# Fitting a nanobody to a four-helix bundle

A tryptophan sits on a loop amid an otherwise helical patch of our target, a four-helix bundle protein from *Persicimonas caeni*. We follow a nanobody directed at this patch as a script makes substitutions, each step building on the best design so far, the incumbent. Nobody has measured binding here: every structure and outcome is a computed prediction.

Target sequence: MRYKRKYTRPHENWVIWKLAMTLCGLTYRITKQIPRDEMWGLQSQMRRAAVSIPSYIAEGAAKGTSRQLRKFLYDSRASLSELETQLKICDDIGFIHAKDIDSAYRVIDNLSPALQAFITSVEGQIKT

Starting nanobody: EVQLVESGGGLVQAGGSLRLSCVASGIDISGDLMAWYRQPPGNERDWVATIYETQIFYADSVKGRFTVSRDNAKNTLYLQMNSLEPEDTATYYCWDLEEDIWGQGTLVTVSS

The two are predicted to dock like this:
Amino acid sequence: MRYKRKYTRPHENWVIWKLAMTLCGLTYRITKQIPRDEMWGLQSQMRRAAVSIPSYIAEGAAKGTSRQLRKFLYDSRASLSELETQLKICDDIGFIHAKDIDSAYRVIDNLSPALQAFITSVEGQIKT
Amino acid sequence: EVQLVESGGGLVQAGGSLRLSCVASGIDISGDLMAWYRQPPGNERDWVATIYETQIFYADSVKGRFTVSRDNAKNTLYLQMNSLEPEDTATYYCWDLEEDIWGQGTLVTVSS
Repeated sequence: MRYKRKYTRPHENWVIWKLAMTLCGLTYRITKQIPRDEMWGLQSQMRRAAVSIPSYIAEGAAKGTSRQLRKFLYDSRASLSELETQLKICDDIGFIHAKDIDSAYRVIDNLSPALQAFITSVEGQIKT
Repeated sequence: EVQLVESGGGLVQAGGSLRLSCVASGIDISGDLMAWYRQPPGNERDWVATIYETQIFYADSVKGRFTVSRDNAKNTLYLQMNSLEPEDTATYYCWDLEEDIWGQGTLVTVSS
């Protein structure tokens, strides 16, 4: 049964947050394929990285300055890079079916340039 | 019965233009996170462009040549492709990322 929220935050309208939320849900779904022996290892690490991506965006959006927003966007980009690496590891080892690895990379191909463009825009606001 | 149907593909000379349509039925795509992808022959699907609400982002390879738009009244997503190059030859797909639904694709062939 779903609780209906009374308010939405401004970052919920940002394409980068929406893409990050999509990637997070997909990551939870496909990491179910990872062996139980990795429940506290690679599976846990990947899920943590996936959650951090939208969480840093939301945290940065709640700060009062563009400088603080940029700082958290860098952290989000770093978490995305970590997840990309973990997806590559899963692909190389064969823990996740290639079709599902490809689905995750397609979302990342969307998110990565959008996040970079957003960072660049914020950096422009800080200079001067 | 939810589906996305692409159309508007075909053969075009280099430098030409095409407009692709993605018509949705069974869902309302207004404001949805939507994207265009393309699959060149023998290759993986590559990201082309994304729209969410009024935000639009393009891959570097198509920036300035391709334009995404959405007509909410017609429940349709568009891809206007100008200054087409042989490297643009691919099957073009639309994707509703919120519903995780792909269209069937429409083939675009750009001759030199």

Numbering runs sequentially along each chain, not by an antibody scheme. At the start, the binder's CDR2 loop lies against target Trp14 and its neighbors, CDR1 and CDR3 reach target Lys18, and framework aromatics meet the target helix bearing Arg106 and Asn110.

## Step 1: Positions 33, 50, 52 and 97

Given Leu33 to Val, Thr50 to Asp, Tyr52 to Leu and Leu97 to Ser, the model expects greatly diminished binding. In the incumbent, Leu33 rests against target Lys18 and Leu19, Thr50 hydrogen-bonds to target Asn110, Tyr52 covers the patch around target Trp14, and Leu97 makes only glancing contact. The variant cannot be placed reliably, and no single substitution can be blamed.

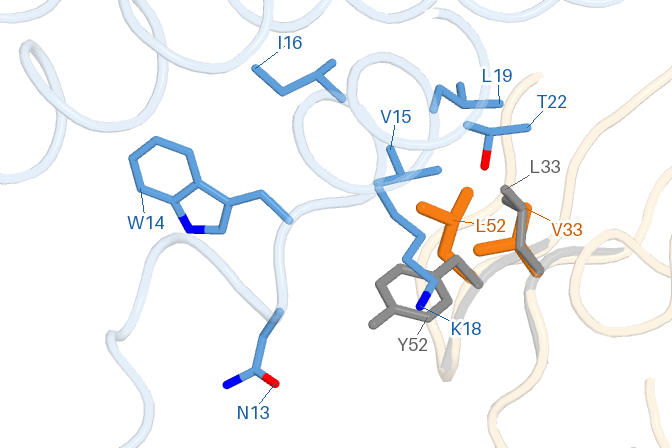
Tyr52 to Leu and Leu33 to Val on the earlier pose, with old side chains gray, new ones orange, and target residues including Trp14, Lys18 and Leu19 blue. These views use one predicted model apiece and draw its polar contacts as dashes; some don't hold up in repeat predictions, and the text doesn't count them.

## Step 2: Positions 52, 54, 55 and 56

If the binder is given Tyr52 to Phe, Thr54 to Gly, Gln55 to Glu and Ile56 to Thr, it is predicted to bind worse. Phe52 lacks the hydroxyl and loses the hydrogen bond to the backbone of target Glu12. Glu55 gives up glutamine's bonds to the backbone of target Asn13 and Val15. Positions 54 and 56 make no lasting contact either way. The whole pose also shifts, further blurring the cause.

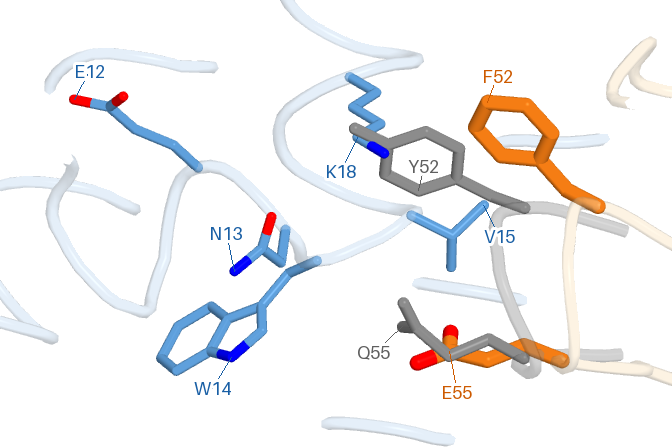
Tyr52 to Phe and Gln55 to Glu beside target Glu12 through Val15 and Lys18.

## Step 3: Tyr52 to Asp

The Tyr52 to Asp variant shows far poorer predicted binding. Tyrosine's ring lies against target Asn13, Trp14, Val15 and Lys18, whereas with aspartate the model finds no convincing arrangement. A short, charged side chain probably cannot cover that surface and is costly to bury.

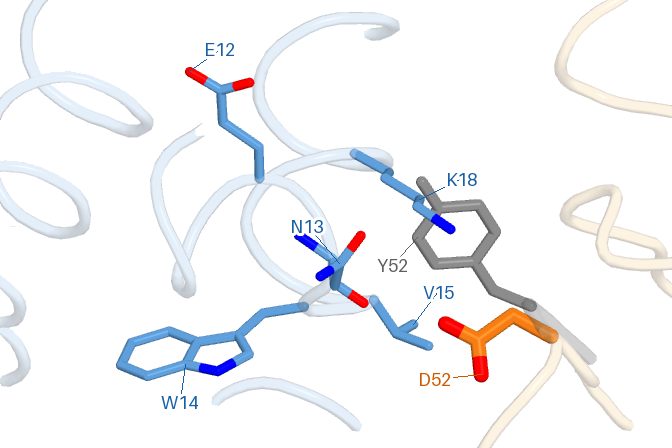
Tyr52 to Asp near target Glu12, Trp14, Val15 and Lys18.

## Step 4: Tyr52 to Trp

Given Tyr52 to Trp, the model expects improved binding, and the variant becomes the incumbent. Trp52 loses the backbone bond to target Glu12 but still covers target Asn13, Trp14, Val15 and Lys18, perhaps more fully with its larger ring. Elsewhere, binder Leu97 settles against target Asn110 and binder Asp100 bonds to target Ser103, while framework Tyr37 and Trp47 lose some contacts.

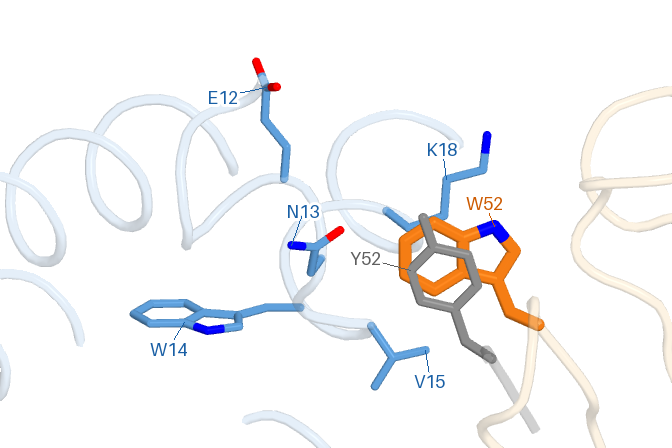
Tyr52 to Trp with target Glu12 through Val15 and Lys18.

## Step 5: Gln55 to Glu

If the binder is given Gln55 to Glu, the model suggests it will bind worse. Both side chains touch target Val15, but the hydrogen bond moves from the backbone of target Asn13 to that of Val15. Glutamine's amide can both donate and accept hydrogen bonds, which may suit exposed backbone better than a charged group that only accepts.

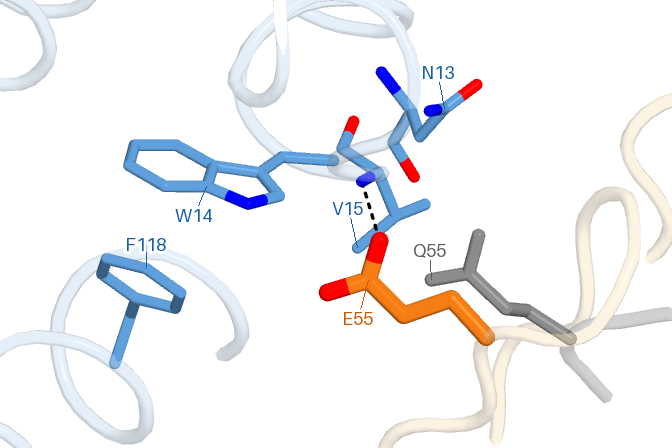
Gln55 to Glu with target Asn13, Trp14, Val15 and Phe118.

## Step 6: Glu98 to Leu

The Glu98 to Leu variant shows much poorer computed binding. Glu98, in CDR3, forms a salt bridge with target Lys18. Leucine has no charge to offer, and the variant finds no dependable pose, suggesting that the ion pair helps anchor the binder.

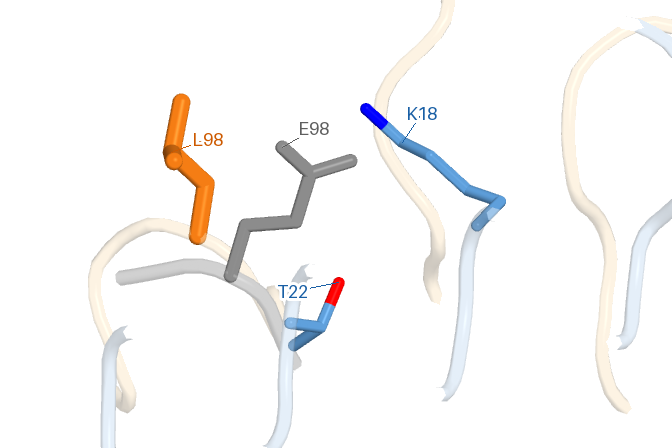
Glu98 to Leu, overlaid on the earlier pose, with target Lys18 and Thr22.

## Step 7: Glu98 to Trp

Given Glu98 to Trp, expected binding is sharply diminished. An aromatic face can attract a lysine's positive charge, but here that apparently cannot replace the salt bridge to target Lys18. The binder's placement is too uncertain to reveal any new contacts.

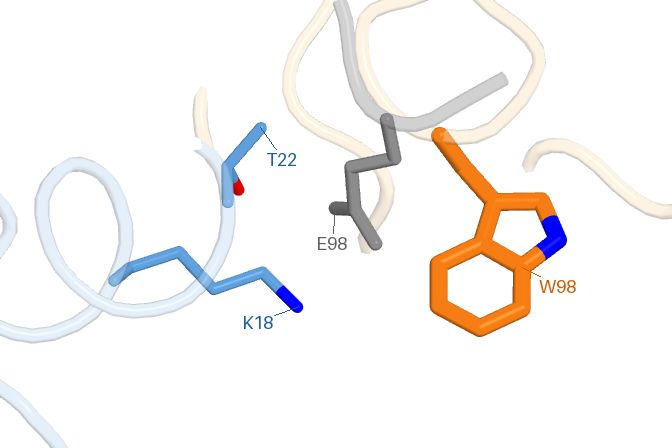
Glu98 to Trp on the earlier pose, beside target Lys18 and Thr22.

## Step 8: Trp52 to Phe

If the binder is given Trp52 to Phe, it is predicted to bind far worse. Phe52 still touches target Asn13, Val15 and Lys18 but no longer reaches Trp14. The contacts that binder Leu97 and Asp100 gain in step 4 also vanish, although the framework picks up others. An aromatic ring alone seems insufficient, and its size and shape probably matter.

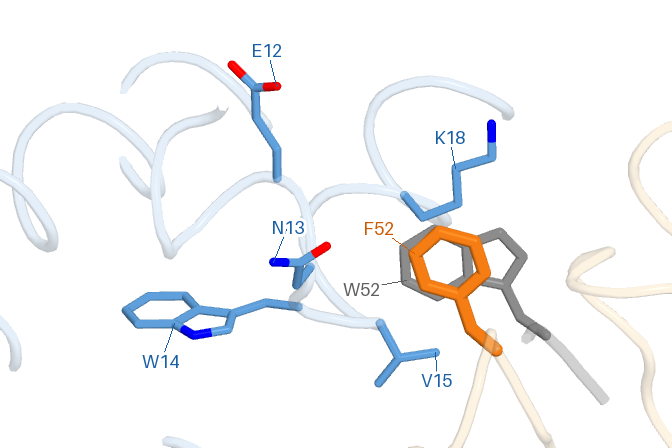
Trp52 to Phe among target Asn13, Trp14, Val15 and Lys18.

## Step 9: Trp52 to Gln

The Trp52 to Gln variant shows far poorer modelled binding. Gln52 adds hydrogen bonds to target Lys18 and the backbone of target Asn13, yet loses contact with target Trp14. Binder Trp95, Leu97 and Asp100 lose contacts too. Polar bonds from a flexible side chain appear to be a poor trade for a broad, rigid ring.

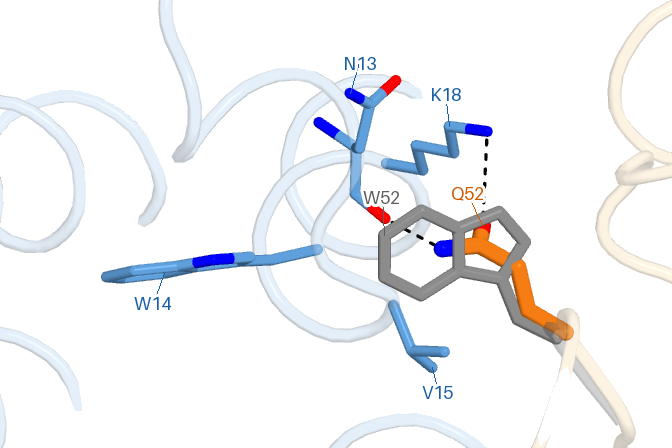
Trp52 to Gln, with the old binder laid onto the new pose, near target Asn13, Trp14, Val15 and Lys18.

## Step 10: Glu98 to Tyr

Given Glu98 to Tyr, the model expects much weaker binding. Tyrosine can hydrogen-bond but cannot reproduce the salt bridge with target Lys18, and no trustworthy pose emerges. Leucine, tryptophan and tyrosine all remove the negative charge, the simplest explanation for their shared result, though their bulk may contribute.

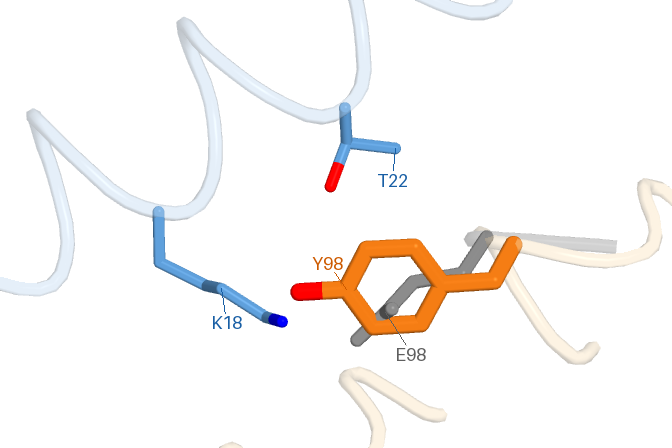
Glu98 to Tyr, placed on the earlier pose, with target Lys18 and Thr22.

## Step 11: Trp95 to Tyr

If the binder is given Trp95 to Tyr, it is predicted to bind better, and the substitution is carried forward. In CDR3, Trp95 leans on target Arg106 and Val107. Tyr95 lets go of Val107 but stays against Arg106 and hydrogen-bonds to it. Binder Asp100 gains a salt bridge to the same arginine, and binder Thr50 nestles against target Asn110. The slimmer ring may leave room for polar partners to gather around the arginine.

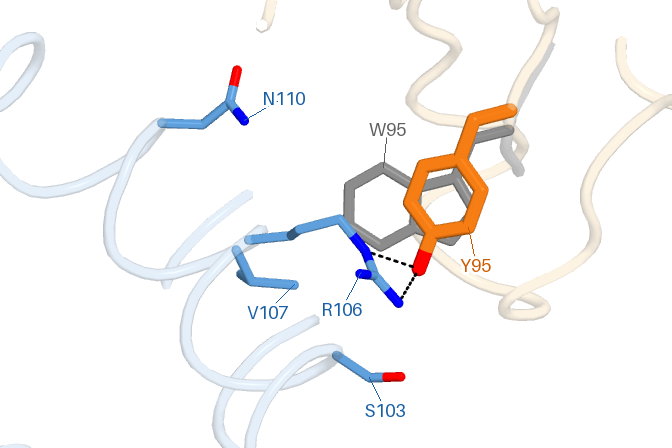
Trp95 to Tyr with target Ser103, Arg106, Val107 and Asn110.

## Step 12: Positions 52, 54, 55 and 95

The variant combining Trp52 to Tyr, Thr54 to Gly, Gln55 to Glu and Tyr95 to Trp shows far poorer predicted binding. It undoes the accepted substitutions facing target Trp14 and Arg106, and replaces the amide that bonds to the target backbone. The decline fits earlier steps, but the changes come together and yield no reliable pose, so their shares are unknown.

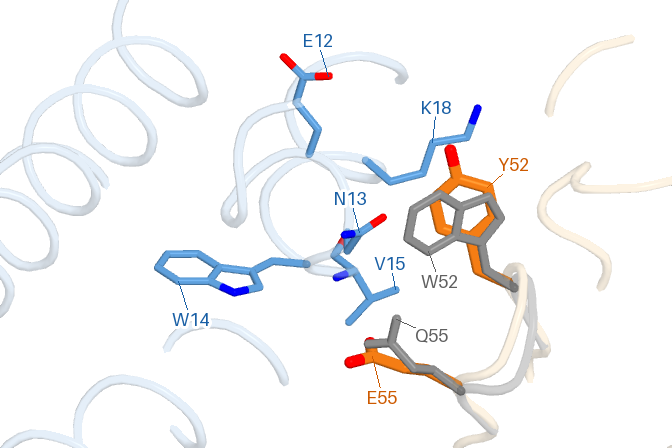
Trp52 to Tyr and Gln55 to Glu on the earlier pose, beside target Glu12 through Val15 and Lys18.

## Step 13: Trp52 to Tyr

Given Trp52 to Tyr alone, the model expects greatly diminished binding. Tyrosine touches the same target residues as tryptophan and regains the backbone bond to target Glu12. Binder Leu33 loses target Thr22, while binder Glu98 adds packing against target Lys18. These contacts do not explain so large a drop, but its direction agrees with step 4.

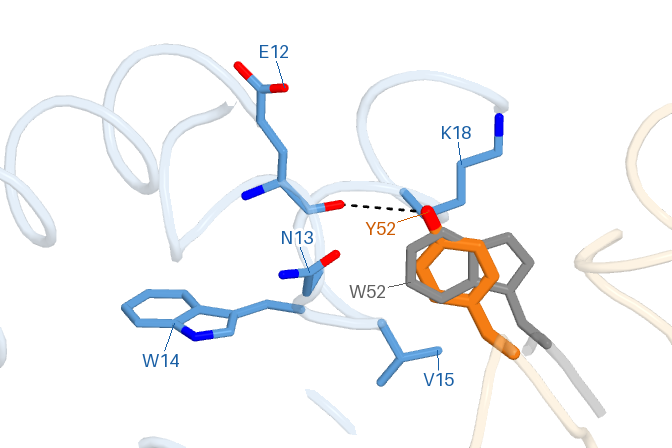
Trp52 to Tyr facing target Glu12, Asn13, Trp14, Val15 and Lys18.

## Step 14: Leu33 to Val

If the binder is given Leu33 to Val, it is expected to bind worse. In CDR1, Leu33 spans target Lys18, Leu19 and Thr22, and the shorter valine misses Thr22. That lost reach may outweigh the new contacts of binder Trp47 with target Pro113 and binder Phe57 with target Ala114 and Ala117.

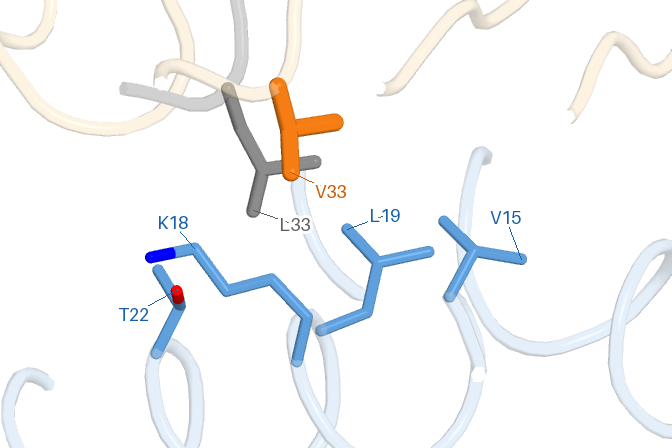
Leu33 to Val with target Val15, Lys18, Leu19 and Thr22.

## Step 15: Positions 33, 35, 50 and 54

The variant with Leu33 to Val, Ala35 to Ser, Thr50 to Leu and Thr54 to Gly shows better predicted binding and becomes the incumbent. Val33 again misses target Thr22, and position 54 still makes no stable contact. Ser35 hydrogen-bonds to target Asn110, where alanine had no regular partner. Leu50 gives up threonine's bond to that asparagine but lies against both it and target Val15, bridging two helices. Binder Tyr37 and Trp47 also engage target Asp109.

Serine may take over the polar role while leucine adds nonpolar packing, but this step alone cannot assign credit.

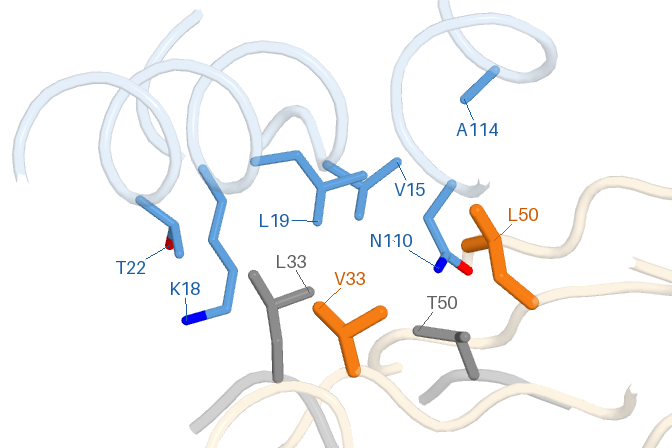
Leu33 to Val and Thr50 to Leu among target Val15, Lys18, Leu19, Thr22 and Asn110.

## Step 16: Leu50 to Thr

Given Leu50 to Thr, the model expects diminished binding, so leucine stays. Threonine restores its hydrogen bond to target Asn110 but loses target Val15. Binder Trp47 also stops packing against that asparagine, and binder Asp100 loses its bond to target Ser103. This reversal isolates Leu50 as helpful in this background, plausibly because it fills the space between the helices.

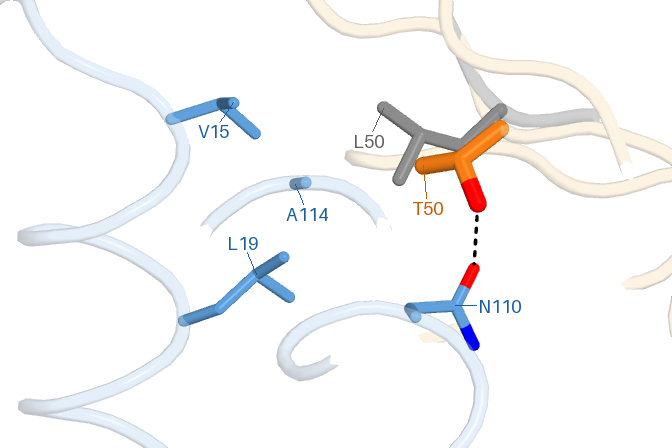
Leu50 to Thr with target Val15, Leu19, Asn110 and Ala114.

## What this target wants

The best design is the one from step 15, predicted to bind far better than the start, with a confidently modelled interface. It carries Leu33 to Val, Ala35 to Ser, Thr50 to Leu, Tyr52 to Trp, Thr54 to Gly and Trp95 to Tyr.

Final nanobody: EVQLVESGGGLVQAGGSLRLSCVASGIDISGDVMSWYRQPPGNERDWVALIWEGQIFYADSVKGRFTVSRDNAKNTLYLQMNSLEPEDTATYYCYDLEEDIWGQGTLVTVSS

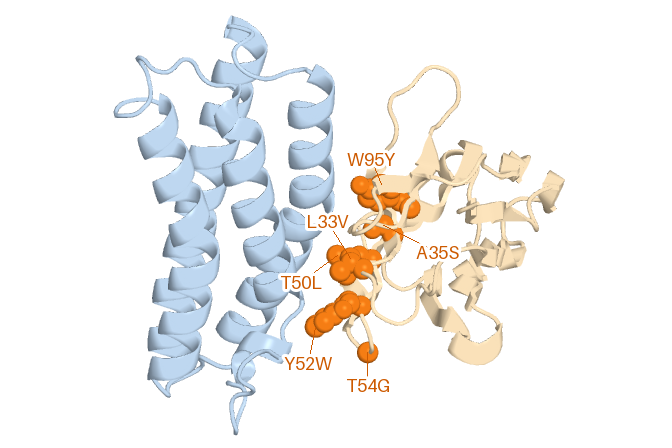
The final complex, with the target pale blue, the binder pale orange and side chains that differ from the start as orange spheres.

Around target Trp14 and Lys18, the predictions favor a broad tryptophan ring at binder position 52, a neutral amide at 55 to bond with the backbone, and a negatively charged glutamate at 98 to pair with the lysine. Between target Val15 and Asn110, they favor nonpolar leucine at 50, tested only with Ser35 present to bond to the asparagine. At target Arg106, they prefer tyrosine at 95, which both packs and hydrogen-bonds.

Binder Tyr37, Trp47, Phe57, Leu97, Asp100 and Trp102 complete the modelled interface, though none is tested alone. Ser35 and Gly54 have no isolated benefit either, and Val33 by itself is unfavorable.

The predictions argue against shrinking the ring at 52, putting an acid at 55, or trading the charge at 98 for a bulky neutral group. At positions 50 and 52, they favor keeping a side chain that covers the target's surface over a smaller one that adds a hydrogen bond.